Q: The target is a bacterial dinitrogenase iron-molybdenum cofactor biosynthesis domain-containing protein.

Target sequence: MKIAVTAREQDLNSVIDPRFGRCFYFILVDLKTNETEIIDNMGEDVSGGAGIQAAQKLVKKDVEAVITGNVGPNAMEILQAAGIKVYQAVDSNVKENITKFQAGELNLITTPNANKKAGLKSWWK

Starting nanobody, numbered sequentially along the chain: QLQLVESGGGLVQAGGSMRLSCAASRNFEFFIVGWHRQAPGKQRELVAKILIKIITYADSVKGRFTISRDNTKNTVYLQMNSLKVEDTAVYYCAAYDFTSLQMYWGQGTQVTVSS

The two are predicted to dock like this:
């Protein structure tokens, strides 16, 4: 099982970055092997959707869950459409959040918790 | 900037099958892509839509129609089985890009189901 955690630094002792789309790093952890991969997300700010592009990165990495704070509506739509579950981080480091995730102690987020602009007409619902 | 071309429509007998294709001019993997249809004298209605792994069908086509996507060909398909006369319509492919907030439509393809 591969999960992602939004972080301010590149290691498991990092504090959580609460921002999904604009976090500094994604720390990817394979929970079976404990292998880690770092995705640097501090790169160029992209007009029209940092959250969308962040979600696309996680889809391409076959991530199954993400631990974070704030997710916009378009990012959430892509994550949910890919079957990526979103969990609310607690105010601690990445390692503690992973431990709580494995213990089933983190709350699932099912609705966006960051603002969005108006989208398409309702016939897409 | 995104062109959608439908194909595969035509005449088919009731109970028959038909496969529609929607080919995109570039990658649209992360777009919402859907099939809409418009029968004579009726409003356009959503038939099926797909975003990544999430698929939604209109109640009238559940169990008979299947939407699928092949990202290597930039194409979305609608497999229509057990066709009924009431499925007769012009079928349109549509795609929505979250990044640009743009909606794109194809030209439509006629599906005619005869009894």
């Amino acid at each position: 099982m591969k999960i992602a955690v939004t972080a301010r630094e590149q290691d498991l002792n990092s504090v959580i970055d609460p921002r999904f789309g604009r976090c500094f790093y994604f720390i990817l952890v394979d929970l079976k092997t404990n292998e880690t991969e770092i995705i640097d997300n501090m790169g160029e700010d992209v007009s029209g959707g940092a959250g969308i592009q962040a979600a696309q990165k996680l889809v391409k990495k076959d991530v199954e869950a993400v631990i974070t704070g704030n997710v916009g509506p378009n990012a959430m739509e892509i994550l949910q459409a890919a079957g990526i579950k979103v969990y609310q981080a607690v105010d601690s480091n990445v390692k503690e959040n992973i431990t709580k995730f494995q213990a089933g102690e983190l709350n699932l987020i099912t609705t966006p918790n960051a603002n969005k602009k108006a989208g398409l007409k309702s016939w897409w619902k | 900037q995104l062109q959608l071309v439908e194909s595969g429509g035509g005449l088919v007998q009731a109970g028959g099958s038909m496969r529609l294709s929607c080919a995109a001019s570039r990658n649209f993997e992360f777009f919402i892509v859907g099939w809409h249809r418009q029968a004579p004298g009726k409003q356009r209605e959503l038939v099926a839509k797909i975003l990544i792994k999430i698929i939604t069908y209109a109640d009238s086509v559940k169990g008979r129609f299947t939407i699928s996507r092949d990202n290597t060909k930039n194409t979305v398909y609608l497999q229509m089985n057990s066709l009924k006369v009431e499925d007769t319509a012009v079928y349109y492919c549509a795609a929505y890009d979250f990044t640009s907030l743009q909606m794109y439509w194809g030209q439509g393809t006629q599906v005619t189901v005869s009894s």

A: All structures and binding effects discussed here are computed, not measured.

Q: Binder Ile54, in CDR2, rests against target Ala81. Should I expect Ile54Ala to change binding?

A: Yes, predicted binding improves greatly, and this mutant becomes the parent. Ala54 still touches target Ala81, which suggests that a methyl group is enough and extra bulk gets in the way.

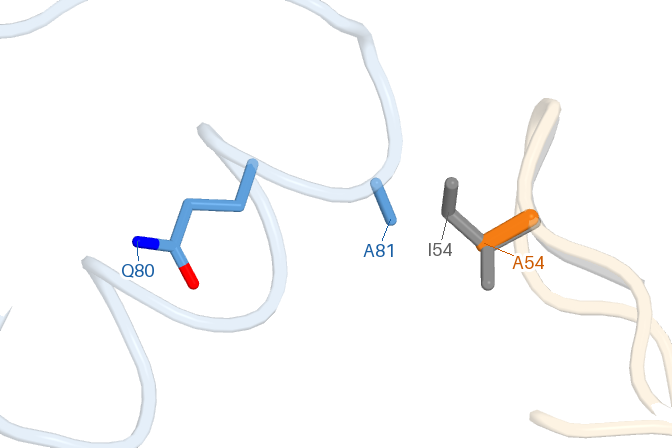
Ile54Ala beside target Gln80 and Ala81, with the old side chain gray, the new one orange and target residues blue. These views use one predicted model apiece and draw its polar contacts as dashes; some don't hold up in repeat predictions, and the text doesn't count them.

Q: Binder Ile32 in CDR1 touches target Leu120 and Trp124, while Thr99 in CDR3 grazes target Ile52. After Ile32Met and Thr99Met, how well does it bind?

A: Probably better, so both carry forward. Met32 keeps only target Trp124, Met99 lies against target Gly49, Ile52 and Gln53, and binder Leu51 gains target Ile78. The longer reach at 99 may help, though neither mutation is tested alone.

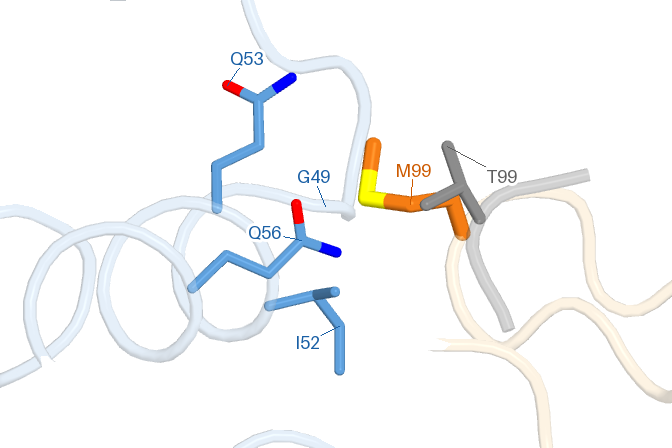
Thr99Met with target Gly49, Ile52, Gln53 and Gln56.

Q: Binder Met32 meets target Trp124, Leu51 covers target Glu77, Ile78 and Ala81, and Lys53 shares a backbone hydrogen bond with that alanine. Do Met32Phe, Leu51Asn and Lys53Trp make the binder stick better?

A: No, predicted binding is far worse, with no reliable placement on the target. A polar residue at 51 and two bulky rings could each disturb the fit.

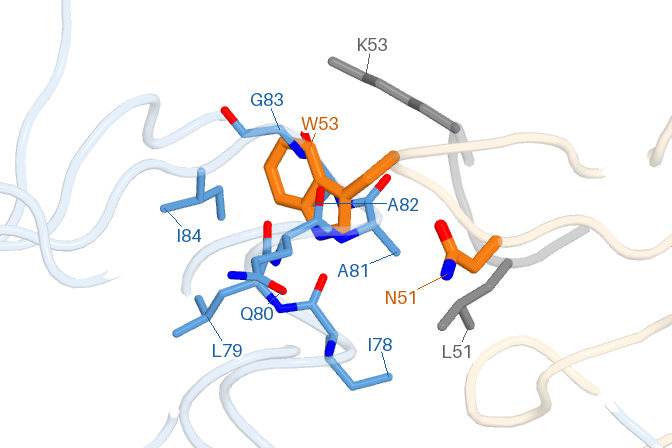
Lys53Trp and Leu51Asn overlaid on the parent's pose, near target Ile78 through Ile84.

Q: Binder Leu51 sits on target Glu77, Ile78 and Ala81, and Ala94 in CDR3 on target Trp124. Weaker or stronger with Leu51Ile and Ala94Val?

A: Much weaker, by prediction. Ile51 retains only target Ala81, although Val94 touches both target Trp123 and Trp124. Branching close to the backbone may fit poorly at either position.

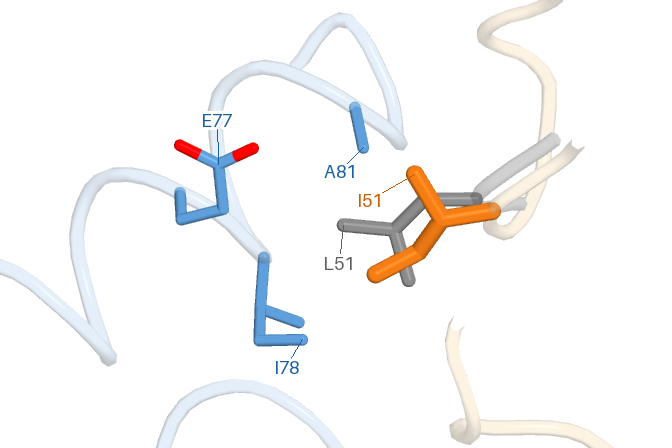
Leu51Ile with target Glu77, Ile78 and Ala81.

Q: Binder Phe98 in CDR3 nestles among target Ile52, Asn74, Glu77, Ile78 and Leu120. Would Phe98Leu strengthen the grip?

A: No, the modelled grip weakens. Leu98 reaches only target Ile78, so it probably underfills the ring's space. Elsewhere, binder Ile52 gains target Val59 and binder Leu51 loses target Ile78.

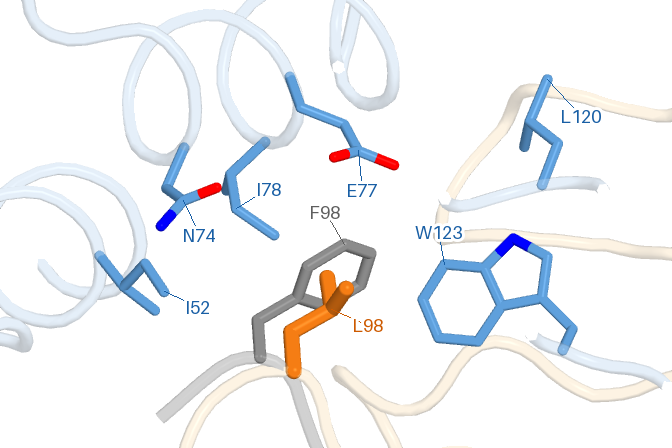
Phe98Leu among target Ile52, Asn74, Glu77, Ile78 and Leu120.

Q: Binder Met32 touches target Trp124, binder Ile52 in CDR2 meets target Ile78, Ala81 and Ala82, and Leu101 in CDR3 brushes target Asn74. Do Met32Ile, Ile52Leu and Leu101Gly improve recognition?

A: Yes, predicted recognition improves, making this the parent. Ile32 regains target Leu120 and Leu52 adds target Val59, while Gly101 makes no lasting contact and binder Leu51 loses target Ile78. Better hydrophobic packing is plausible, but the credit cannot be divided.

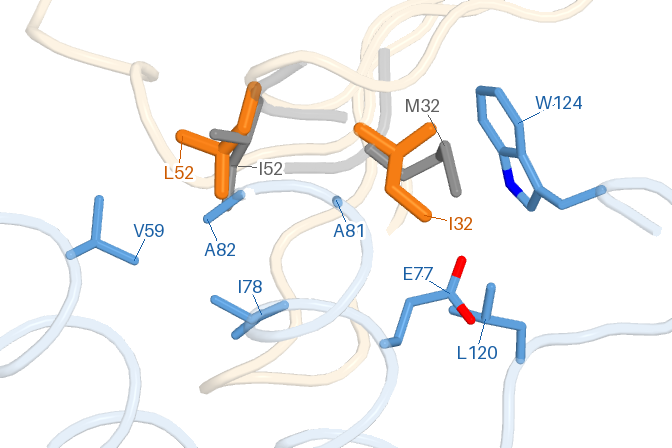
Ile52Leu and Met32Ile with target Val59, Ile78, Ala81, Ala82, Leu120 and Trp124.

Q: Binder Val33 in CDR1 grazes target Trp124, Ala94 leans on that same tryptophan, and Met99 spans target Gly49, Ile52 and Gln53. Should Val33Gln, Ala94Leu and Met99Leu leave binding intact, or change it?

A: They are predicted to change it, much for the worse. Gln33 finds no steady partner, Leu94 shifts to target Trp123, and Leu99 loses target Gln53. The parent's backbone hydrogen bond between Ala54 and target Ala81 also goes. Crowding at 94 is one possible cause.

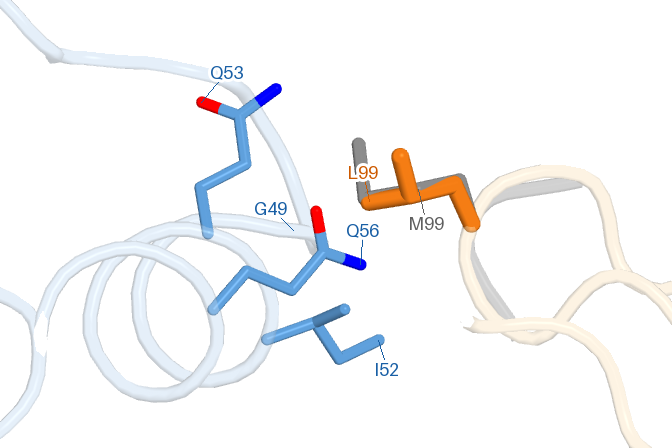
Met99Leu with target Gly49, Ile52, Gln53 and Gln56.

Q: Binder Phe30 in CDR1 lies on target Gln56, Val59 and Lys60, and Ile32 on target Leu120 and Trp124. How well does it bind after Phe30Tyr and Ile32Met?

A: Probably less well. Tyr30 loses target Lys60, Met32 loses target Leu120, and binder Leu52 loses target Val59. Binder Leu51 picks up target Ile78, which apparently does not compensate.

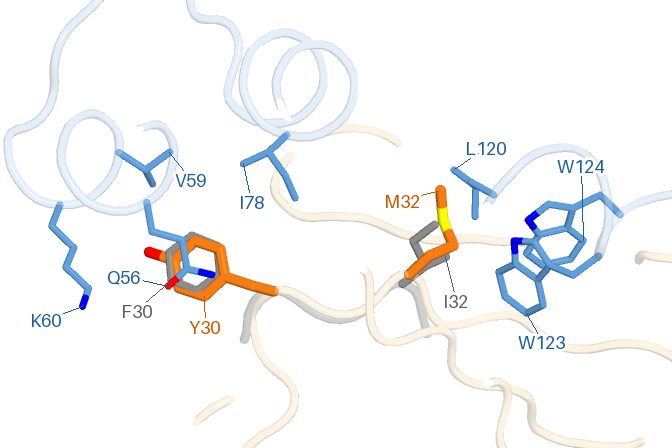
Phe30Tyr and Ile32Met with target Gln56, Val59, Lys60, Leu120 and Trp124.

Q: In this parent, Phe98 still contacts target Ile52, Asn74, Glu77, Ile78 and Leu120. Does Phe98Leu make this version stick better?

A: No, computed binding is worse. Leu98 holds only target Ile78 and Leu120. A loss in two different parents suggests that the broad ring matters.

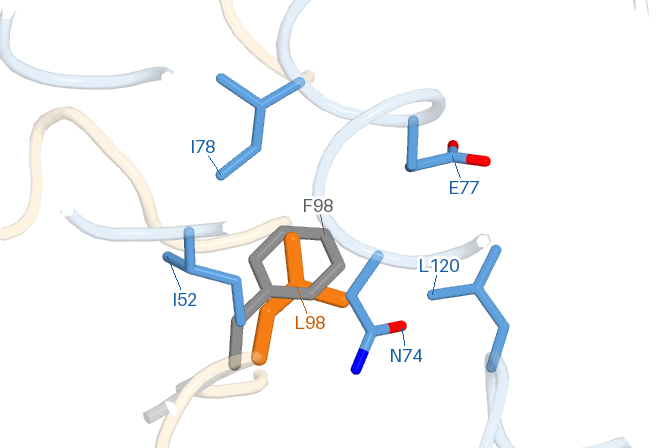
Phe98Leu with target Ile52, Asn74, Glu77, Ile78 and Leu120.

Q: Binder Leu51 touches target Glu77 and Ala81, Ala94 meets target Trp124, and Phe98 fills the site around target Ile78. Weaker or stronger with Leu51Arg, Ala94Ile and Phe98Met?

A: Far weaker in the prediction, which gives no dependable binding geometry. Charge at 51, bulk at 94 and the missing ring could all contribute.

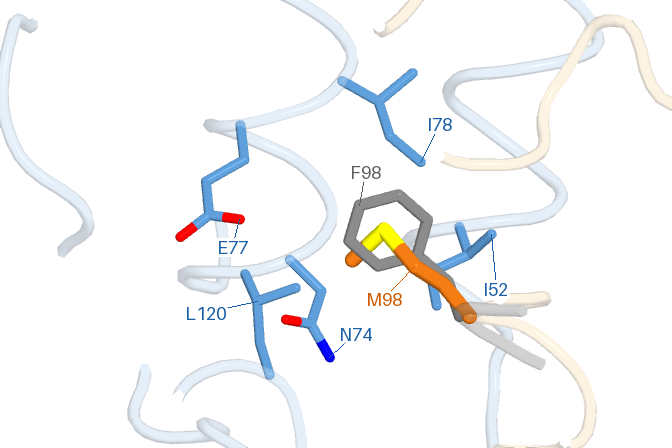
Phe98Met with target Ile52, Asn74, Glu77, Ile78 and Leu120.

Q: Binder Gly34 in CDR1 skims target Trp124, Lys53 bonds to target Ala81's backbone and touches target Ala82, and Phe98 occupies its usual site. Would Gly34Ile, Lys53Leu and Phe98Trp strengthen the grip?

A: No, the expected grip is far weaker, and the complex is too uncertain to assign contacts. Larger side chains at 34 or 98 may lack room.

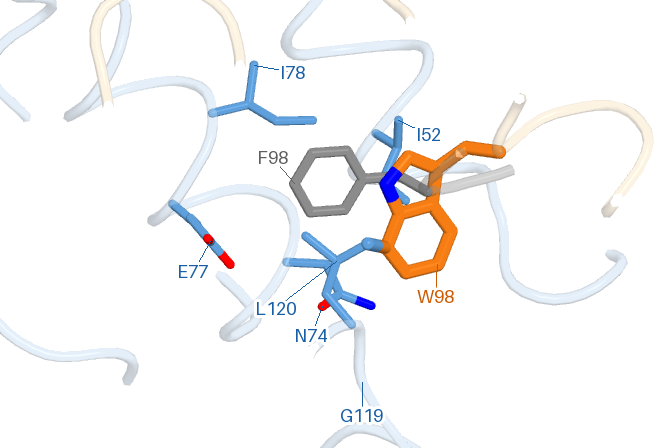
Phe98Trp with target Ile52, Asn74, Glu77, Ile78, Gly119 and Leu120.

Q: Binder Met103 in CDR3 contacts target Trp123 and Trp124. Does Met103Trp improve recognition?

A: No, predicted recognition is about the same, and the parent keeps methionine. Trp103 touches only target Trp123, where its larger surface may offset the lost contact.

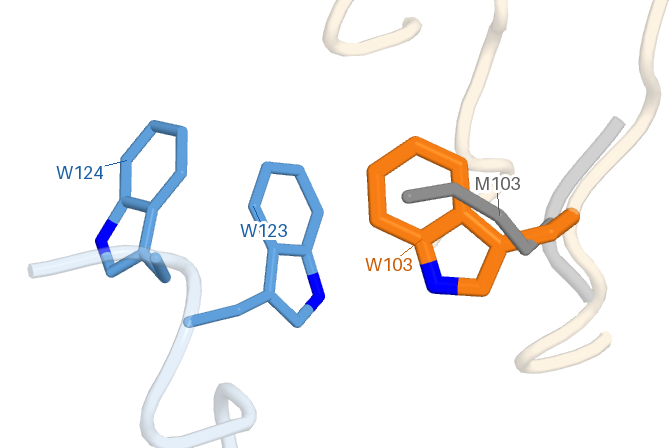
Met103Trp with target Trp123 and Trp124.

Q: Binder Ala54 touches target Ala81, and their backbones share a hydrogen bond. Should I expect Ala54Tyr to change binding?

A: Yes, predicted binding becomes far worse, with no trustworthy pose. Given the earlier isoleucine comparison, this close approach of backbones probably needs a small side chain.

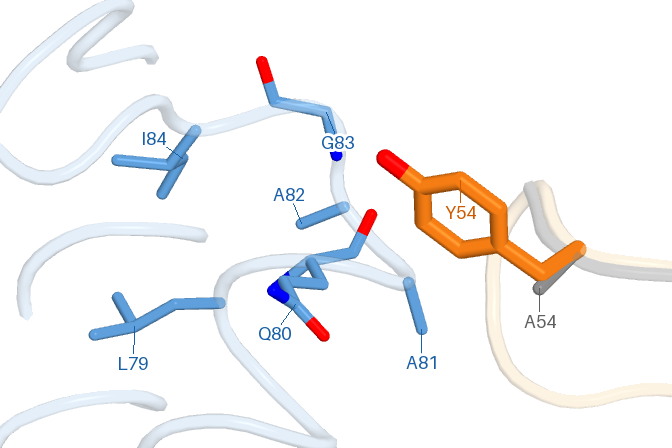
Ala54Tyr overlaid on the parent's pose, near target Leu79 through Ile84.

Q: Binder Phe30 covers target Gln56, Val59 and Lys60, Leu51 meets target Glu77 and Ala81, and Ala54 adjoins that alanine. How well does it bind after Phe30Leu, Leu51Ile and Ala54Leu?

A: Probably far less well, and no clear bound arrangement emerges. Bulk at 54 is again a suspect, though the other mutations may share the blame.

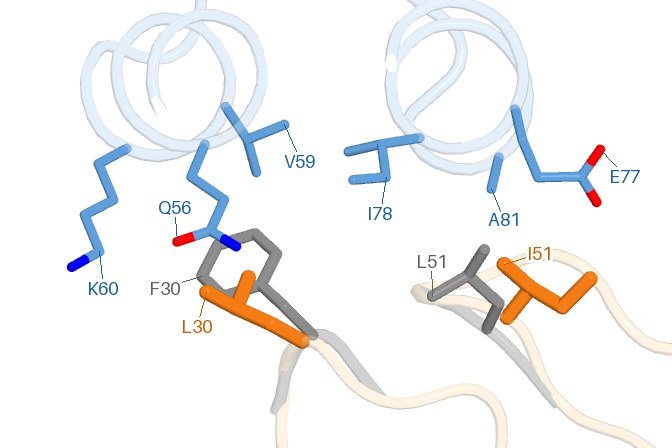
Phe30Leu and Leu51Ile overlaid on the parent's pose, near target Gln56, Val59, Lys60, Glu77 and Ala81.

Q: Binder Phe30 lies over target Val59 and its neighbors, Ala94 against target Trp124, and Phe98 in the site around target Ile78. Do Phe30Tyr, Ala94Val and Phe98Tyr make it stick better?

A: No, modelled binding is far worse. Tyr30 keeps the same partners and Val94 adds target Trp123. Tyr98 hydrogen-bonds to target Gln56 but loses target Asn74 and Glu77. Binder Tyr96 gains target Lys121, and Met99 trades target Gly49 for Gln56. These contacts do not readily explain so large a drop.

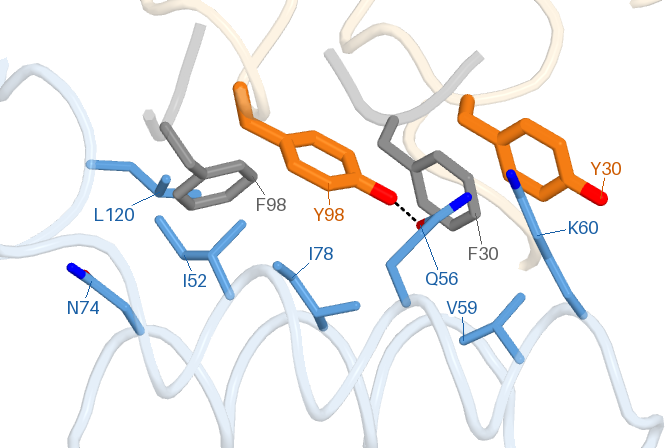
Phe98Tyr and Phe30Tyr with target Ile52, Gln56, Val59, Lys60, Ile78 and Leu120.

Q: Binder Phe30 touches target Gln56, Val59 and Lys60, and Ile32 touches target Leu120 and Trp124. Lys49 in CDR2 lies along that tryptophan and hydrogen-bonds to its backbone. Weaker or stronger with Phe30Leu, Ile32Arg and Lys49Arg?

A: Much weaker, as computed. Leu30 keeps only target Gln56, Arg32 swaps its packing for a salt bridge to target Glu77, and Arg49 has no stable contact. Binder Met99 loses target Gly49, and Met103 loses target Trp123. The charge pair seemingly cannot repay so much lost packing.

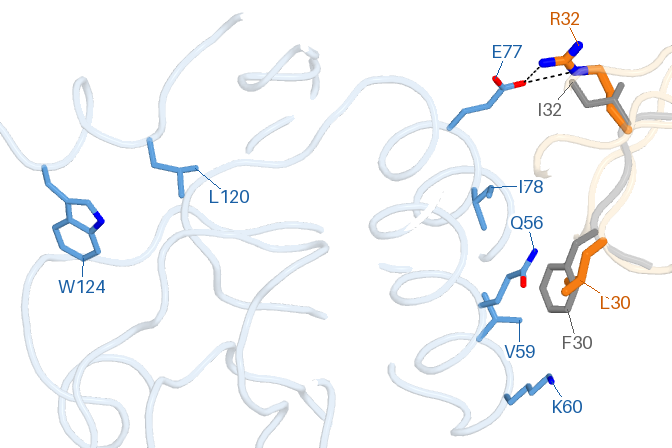
Phe30Leu and Ile32Arg with target Gln56, Val59, Lys60, Glu77, Leu120 and Trp124.

Q: Binder Phe30 and Phe98 cover the patches around target Val59 and Ile78, respectively. Do Phe30His and Phe98Lys improve recognition?

A: No, predicted recognition worsens sharply, leaving no credible pose. Polar or charged side chains probably suit these largely hydrophobic patches poorly.

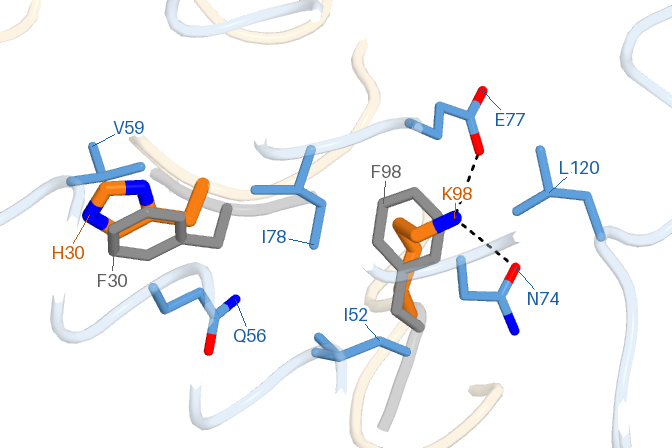
Phe98Lys and Phe30His with target Ile52, Gln56, Val59, Glu77, Ile78 and Leu120.

Q: Which design comes out best?

A: The one carrying Ile52Leu, Ile54Ala, Thr99Met and Leu101Gly, with position 32 back at isoleucine. It is predicted to bind far better than the start, through a confidently modelled interface.

Its sequence: QLQLVESGGGLVQAGGSMRLSCAASRNFEFFIVGWHRQAPGKQRELVAKILLKAITYADSVKGRFTISRDNTKNTVYLQMNSLKVEDTAVYYCAAYDFMSGQMYWGQGTQVTVSS

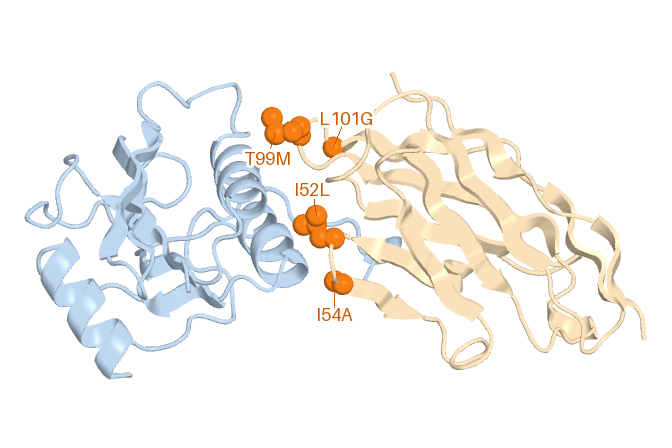
The final complex, with the target pale blue, the binder pale orange and side chains that differ from the start as orange spheres.

Q: What does this target want from a binder?

A: The predictions favor closely fitted hydrophobic side chains against its helices. The clearest evidence supports a small alanine at binder position 54, beside target Ala81, and phenylalanine at 98, among target Ile52, Ile78 and Leu120. Binder Phe30, Leu51, Leu52 and Met99 extend that surface, though their support comes from combined mutations. The backbones of binder Lys53 and Ala54 add hydrogen bonds to target Ala81.

Around target Trp123 and Trp124, the favored binder uses Ile32, Lys49, Ala94, Tyr96 and Met103, plus framework His36 and Trp105. Tryptophan does about as well at 103.

The predictions argue against bulk at 54 and leucine at 98. Less certainly, they disfavor enlarging binder Ala94, replacing Phe30 or Leu51, and trading hydrophobic packing for polar or charged groups.